Student: The target is a bacterial arylesterase, with this sequence: MFTPQDTILAFGDSITYGYGVHTSQSYPSVLASLLNRKVINAGVNGDTSEDGLSRLPNLLQDTSIKLILLCFGGNDILQQKSLSSLKANLKTMIQIAKEQNIHILLISVPNFSAFGLSPLALYKDIAREENIPLLNDTLTDILSNPNYKIDQIHPNASGYKIMSEKIYEKLEETTFE

The starting antibody Fv is: VH: QVQLVQSGAEVKKPGSSVKVSCKASGGSFGLSAYSWVRQAPGQGLEWMGWIELLDGKINYAQKFQGRVIITADESSNTAYMELNSLKSEDTAVYYCAKYFLNLEPVDRLYNAKIKEIWGQGTMVTVSS VL: DIVLTQTPLSLPVSLGDQASISCRSSQSLPPNTDNNLLHWYLQKPGQSPKLLIYKISNRASGVPDRFSGSGSGTDFTLKISRVEAEDLGVYFCSQSGGNGTITFGAGTKLELK

Predicted structure:
Amino acid sequence: MFTPQDTILAFGDSITYGYGVHTSQSYPSVLASLLNRKVINAGVNGDTSEDGLSRLPNLLQDTSIKLILLCFGGNDILQQKSLSSLKANLKTMIQIAKEQNIHILLISVPNFSAFGLSPLALYKDIAREENIPLLNDTLTDILSNPNYKIDQIHPNASGYKIMSEKIYEKLEETTFE
Amino acid sequence: QVQLVQSGAEVKKPGSSVKVSCKASGGSFGLSAYSWVRQAPGQGLEWMGWIELLDGKINYAQKFQGRVIITADESSNTAYMELNSLKSEDTAVYYCAKYFLNLEPVDRLYNAKIKEIWGQGTMVTVSS
Amino acid sequence: DIVLTQTPLSLPVSLGDQASISCRSSQSLPPNTDNNLLHWYLQKPGQSPKLLIYKISNRASGVPDRFSGSGSGTDFTLKISRVEAEDLGVYFCSQSGGNGTITFGAGTKLELK
């Protein structure tokens, strides 16, 4: 369904920005190489879902964007924002994208726990309610492995590479209509 | 720095209940989990259950399912463990442990480390 | 549930000895996930347990480098290169699995001969 000229927007926070690595090692850069396609890195360190919602309309003035990789929630959790507001903000961003016929891949953010990491349930709920594809386990698996992270909340270069590969695989298996 | 202070020792009769409190002096409430572990005299450690405060997820050890209730109160930064239908075999020291994400702000980012601290223990004696 | 079997249950030592404590799990614990990892605790007489080693081989803050942990799959080991008096007590292995359960080994008492 995508043409070679269609652009992907990687939209999120420090995990999308590629905190802790060179820009070429961020998941959007590695993914662009895997897809041989333009991927815009719209990650901003420290952004909450509210911050993302406020800047999305301006970003979507670029009409070449046909797919958003949506990854927010880490800073909402760290700043102890309500999970209901996180869910509502994500759903509003998805609705904005749908109004412009832009596809979405939602990427789950894990709960940070000493007993083990698991994706927050709200992402599965959103994906079901909005009828969009979900990458549910990737960040959880990366951040559960000490070899793939620089700290409790950020992947290292190997982790970002795995994230790119899992997104690539998900896009190859997904039929966007 | 962050300390857990548990409620005092209790003597209980068989068939009664006990509720042990665990008050934290600080640390994040919502970015934390509490685990309850007991130790009978001269015995090893036995996990009872945990509560994860971000999403309220609770998990109980199978042995205690149906007898233990774990709760937490944000306003007092306190976790609770209630054990019902006490038997003499429940005589033990009851520990709480807090696992929390310790955040130090750096500009718009955080240094995040998991910390684990234990309470001093609460002796519960069950005797007729 | 995962059962952890510690050997030995009692380990008499002289100060300065090497000590080695084994923990065997009833199910394989993958080394590449935090969700199903093995930890070591030391409990000194009259004290709460203290985390010593987390995630198989990582020393907790303030733990001397004479302590080391290793292992994979079902077999895990805690080693003390030179036992000091403050190392005496009961050592427990523990697993914190991704299925939401925690289990402890029965403990190994490290004591003077």

Tutor: All structures and binding outcomes here are computed by a model, and none is measured.

Student: Numbering sequentially along each chain, how does heavy E52W/K113R with light D34Y fare?

Tutor: It ranks far worse than the start, with no reliable pose. Heavy Glu52 gives up its hydrogen bond to target Ser113, and light Asp34 its salt bridge to target Lys149, while heavy Lys113 has no steady contact to lose. Trading acids for bulky rings may be the problem, but the swaps can't be separated.

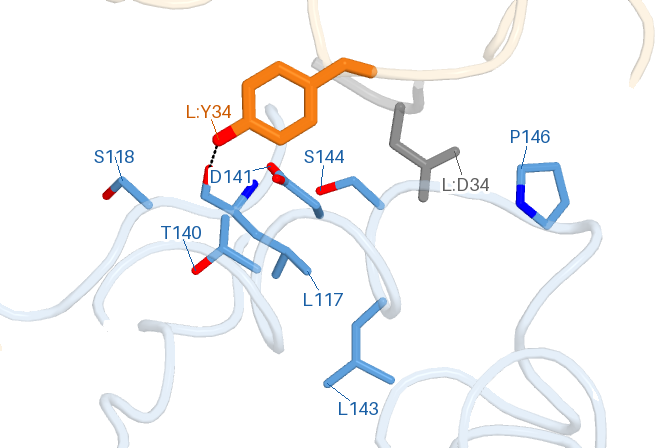
Light D34Y near target Leu117, Ser144 and Pro146, with the old side chain gray, the new one orange and the target blue. Each close-up shows one of several predicted models, with close polar atoms joined by dashes; a bond that most other predictions lack is treated as absent in the text.

Student: What about heavy G30R/E52D/Y99E?

Tutor: This also ranks far below the start, and the model cannot place it confidently. Heavy Gly30 only grazes target Gln80, so the other swaps are likelier suspects. Aspartate shortens heavy Glu52's reach toward target Ser113, and glutamate puts a charge where heavy Tyr99 rests against the nonpolar target residues Ala114 and Phe115.

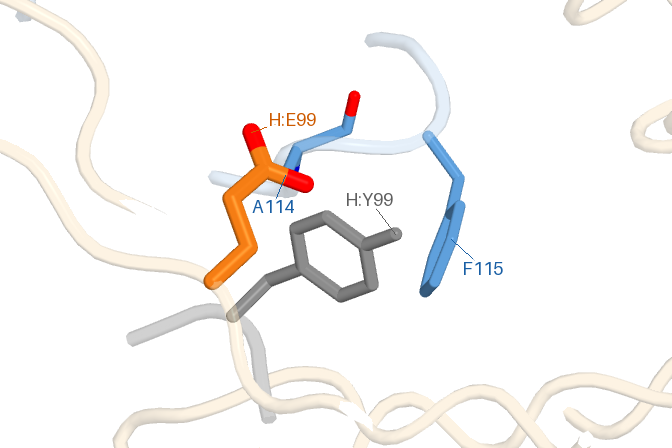
Heavy Y99E, laid onto the earlier design's pose, beside target Ala114 and Phe115.

Student: And heavy L31F with light N32V/I102L?

Tutor: Predicted binding is weaker, and the pose is uncertain. In the start, heavy Leu31 nestles against target Ile77, Leu78 and Gln80, light Ile102 meets target Phe115, and light Asn32 skims target Ser144 and Asn145. Both hydrophobic contact residues stay hydrophobic, so shape may matter, though no single swap can be blamed.

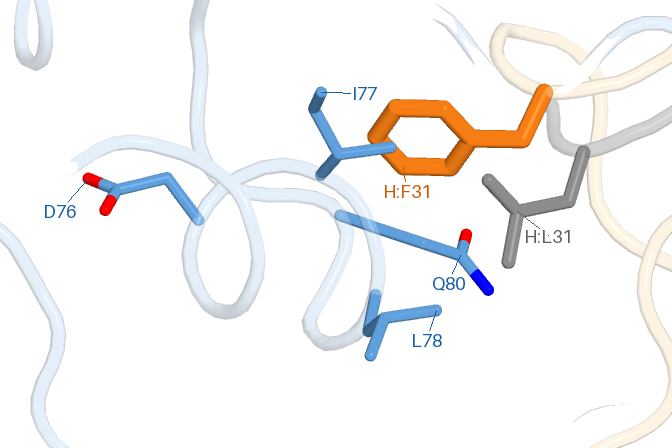
Heavy L31F beside target Ile77, Leu78 and Gln80.

Student: What does heavy A33M/S35T with light I102R do?

Tutor: It ranks about level with the start. Heavy Met33 and light Arg102 both lie against target Phe115, like the residues they replace, while heavy Thr35 lacks serine's faint contact there. Heavy Trp50 loses Phe115, and heavy Glu52 loses target Ser113. The surroundings of Phe115 seem able to rearrange for longer side chains, without net benefit.

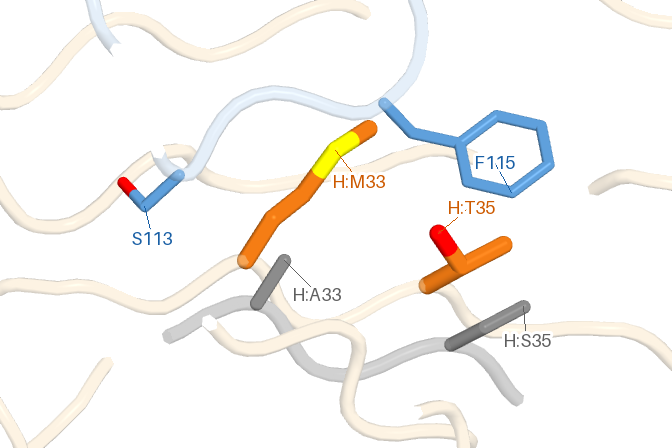
Heavy A33M/S35T near target Ser113 and Phe115.

Student: How about heavy Y99S alone?

Tutor: That variant ranks worse, with no dependable pose. Serine is too small to cover target Ala114 and Phe115 as tyrosine does, which suggests that the ring provides useful packing.

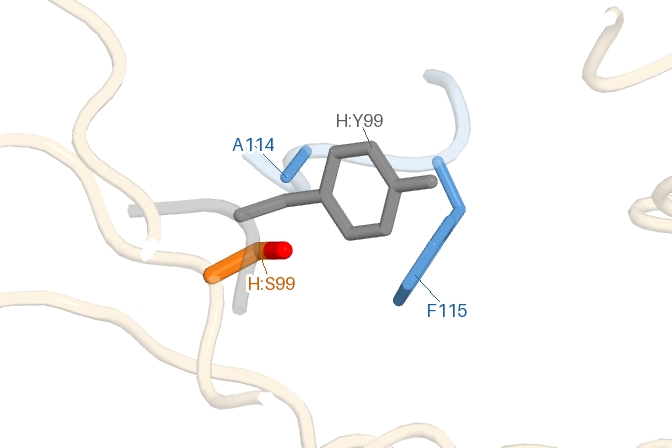
Heavy Y99S beside target Ala114 and Phe115.

Student: And heavy R108T?

Tutor: Predicted binding is far weaker, and no convincing pose emerges. Heavy Arg108 forms salt bridges with target Asp47 and Asp51 and hydrogen bonds to the backbone of target Asn45 and Gly46. Threonine has neither the reach nor the charge, so this acidic patch probably loses its partner.

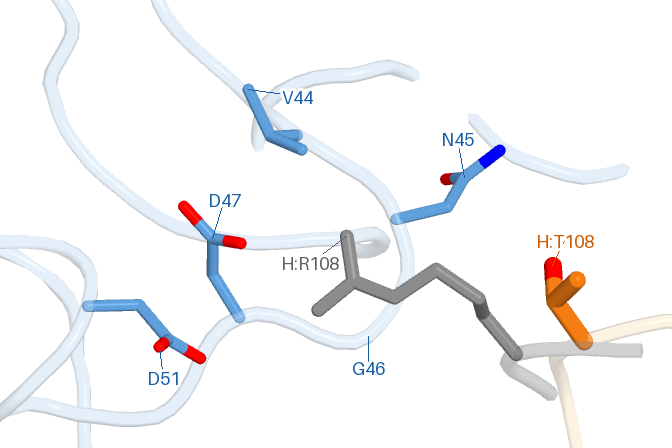
Heavy R108T near target Asn45, Gly46, Asp47 and Asp51.

Student: What happens with light G100K?

Tutor: It ranks better and becomes the running best. Neither glycine nor lysine holds a steady target contact here. Elsewhere, light Ser96 comes against target Phe115, heavy Ile114 leaves target Ala114, and light Asp34 loses its salt bridge to target Lys149. These contacts don't clearly explain the gain, though replacing a flexible glycine might reshape the loop.

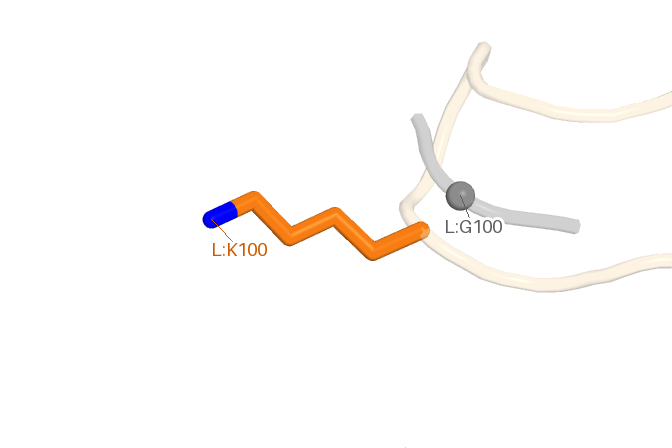
Light G100K, with no target residue close enough to be drawn.

Student: With light Lys100 carried forward, how does heavy F29L/S32D/L54V do?

Tutor: It ranks far worse than the running best, and its placement is unreliable. Heavy Phe29 and Ser32 only brush target Gln80 and Ser113, respectively, whereas heavy Leu54 sits against target Ile77, Leu83 and Asn111. Valine may fall short of that patch, although the new charge or a changed loop shape could also be responsible.

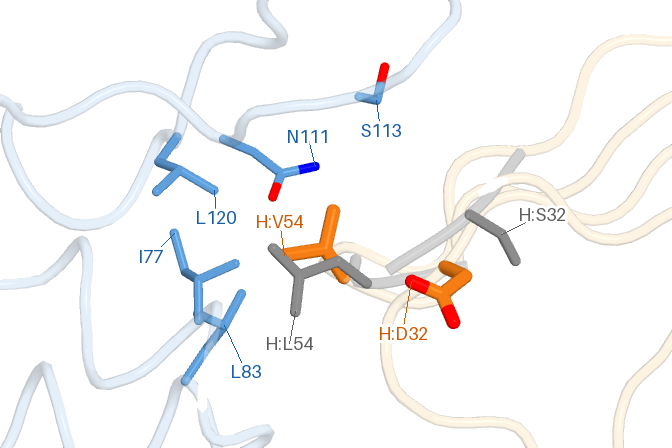
Heavy S32D/L54V near target Ile77, Leu83, Asn111 and Ser113.

Student: What about heavy W50Y/A112T with light T33Y?

Tutor: Predicted binding weakens. Heavy Tyr50 still meets target Phe115, with a smaller ring, and heavy Thr112 contacts target Gln152 where alanine contacts Ile153. Light Tyr33 spreads over target Ser144, Asn145 and Pro146, whereas threonine just grazes Ser144, and heavy Leu54 gains target Leu120. The added contacts may not make up for poorer hydrophobic fit at the heavy swaps.

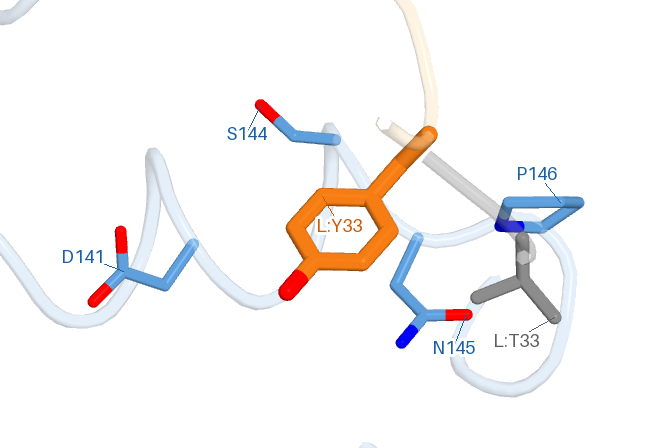
Light T33Y, with the old binder laid onto the new pose, near target Ser144, Asn145 and Pro146.

Student: And heavy R108G?

Tutor: It ranks far below the running best, without a trustworthy pose. Glycine leaves no side chain to reach target Asp47, Asp51 or the backbone of Asn45 and Gly46. Together with the threonine result, this points to arginine's length and charge as an anchor.

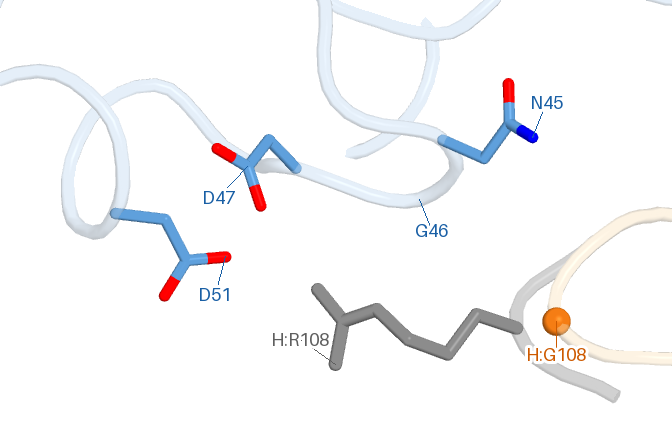
Heavy R108G near target Asn45, Gly46, Asp47 and Asp51.

Student: How does heavy L31G/L109D with light K55Q turn out?

Tutor: It ranks worse. Heavy Gly31 gives up leucine's packing with target Ile77, Leu78 and Gln80. Heavy Asp109 keeps target Asn45 and hydrogen bonds to target Ser14 and His154, but loses leucine's contact with target Tyr19. Light Gln55 removes a like charge near target Lys149. Heavy Leu101 gains target Gln152, while heavy Arg108 loses target Gly46 and heavy Tyr110 loses target Leu78. The lost packing plausibly outweighs the polar gains.

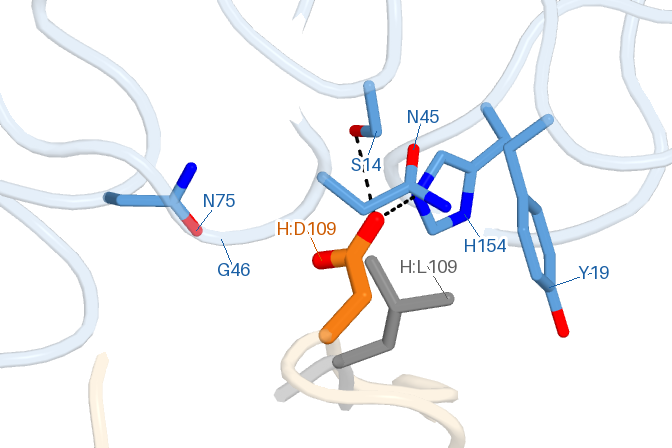
Heavy L109D among target Ser14, Tyr19, Asn45 and His154.

Student: What does heavy Y110W give?

Tutor: Weaker predicted binding. Tyrosine leans on target Leu78, but tryptophan only skims target Ile153. Hydrogen bonds from heavy Ser28 to target Gln80 and from heavy Arg108 to target Gly46 also go, although light Asp34 regains target Lys149 and light Leu37 reaches target Phe115. The larger ring seems to fit poorly beside Leu78.

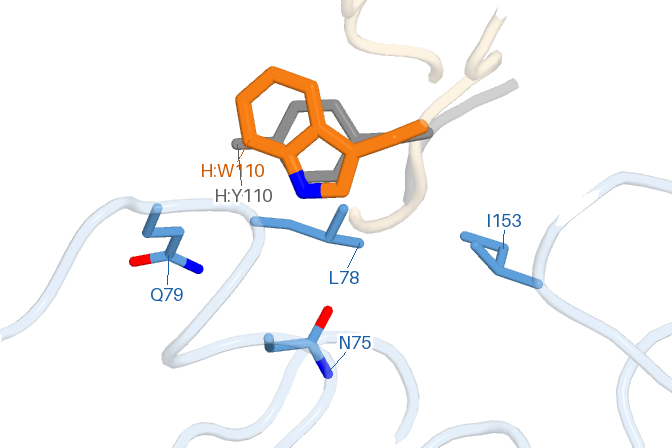
Heavy Y110W near target Leu78, Gln79 and Ile153.

Student: And heavy N111H?

Tutor: This ranks worse too. Heavy Asn111 has only a faint contact with target Asp151, and histidine has no steady one. Heavy Arg108 again loses its hydrogen bond to the target Gly46 backbone, so the cost may be indirect, through the shape of their shared loop.

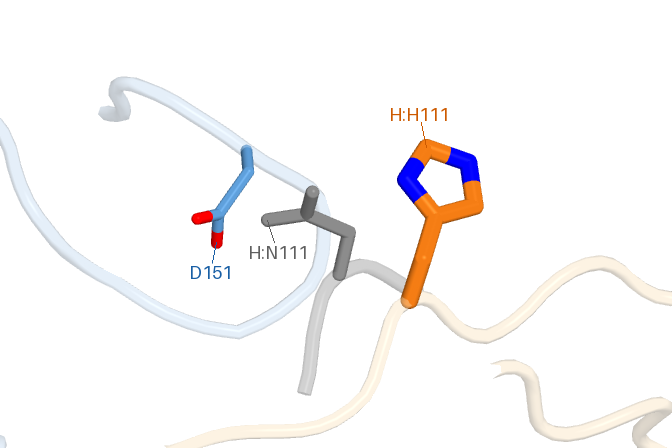
Heavy N111H near target Asp151.

Student: What about heavy D55E with light L37F/S96T?

Tutor: Predicted binding is stronger, making this the running best. In the previous best, heavy Asp55 merely brushes target Leu83 and Asn111. The longer glutamate hydrogen bonds to target Asn111 and the Ala121 backbone, and lies against target Leu120. Light position 37 has no steady contact before or after, and light Thr96 drops serine's contact with target Phe115. Light Lys100 now hydrogen bonds to target Ser118, while heavy Ser28 loses target Gln80 and heavy Leu101 loses target Phe112. Glutamate's reach is a plausible explanation, but no variant isolates it.

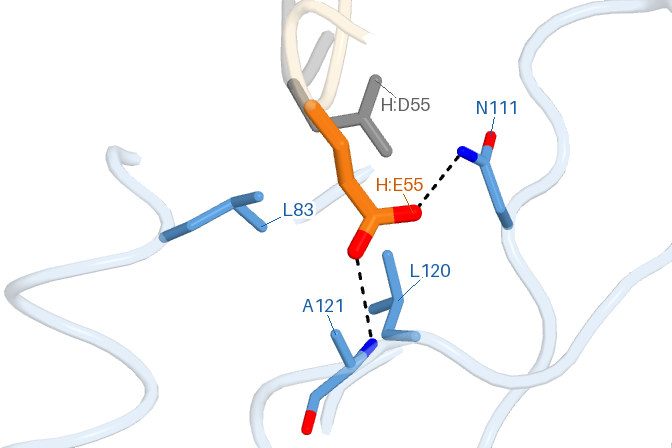
Heavy D55E near target Leu83, Asn111, Leu120 and Ala121.

Student: Which design is best overall?

Tutor: That last one, carrying heavy D55E and light L37F/S96T/G100K. It ranks far better than the start, with a moderately confident predicted interface. Its sequence is: VH: QVQLVQSGAEVKKPGSSVKVSCKASGGSFGLSAYSWVRQAPGQGLEWMGWIELLEGKINYAQKFQGRVIITADESSNTAYMELNSLKSEDTAVYYCAKYFLNLEPVDRLYNAKIKEIWGQGTMVTVSS VL: DIVLTQTPLSLPVSLGDQASISCRSSQSLPPNTDNNFLHWYLQKPGQSPKLLIYKISNRASGVPDRFSGSGSGTDFTLKISRVEAEDLGVYFCSQTGGNKTITFGAGTKLELK

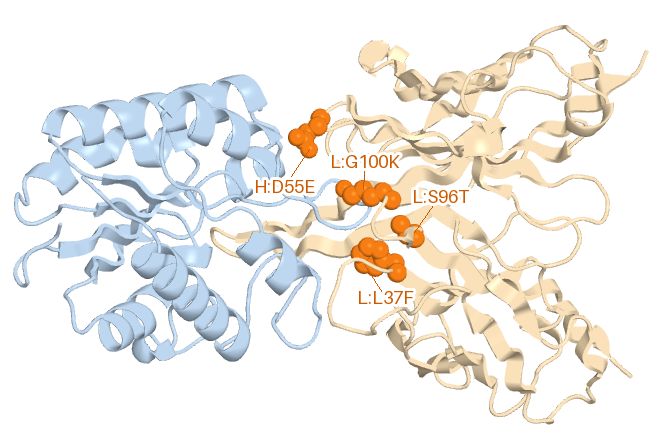
The final complex, with the target pale blue, the binder pale orange and the side chains that differ from the start as orange spheres.

Student: So what does this target want from a binder?

Tutor: The predictions most clearly favor arginine at heavy 108, pairing with target Asp47 and the Asn45 backbone. They also favor a nonpolar cradle for target Phe115, with aromatic heavy Tyr99 and Trp50 joined by heavy Ala33 and light Ile102, the last two apparently more forgiving.

Target Ile77, Leu78 and Leu83 suit hydrophobic partners of matching size: heavy Leu31, Leu54, Leu103 and Tyr110. Heavy Leu109 does similar work at target Tyr19. Long polar side chains serve nearby, with heavy Glu52 and Glu55 at target Asn111 and light Lys100 at target Ser118. Apart from Tyr99, Arg108, Tyr110 and Lys100, these preferences rest on combined swaps or on contacts alone.

The predictions argue against replacing heavy Arg108 with a small neutral residue, shrinking heavy Tyr99, enlarging heavy Tyr110 or putting histidine at heavy 111. They also caution against trading hydrophobic packing for new polar contacts.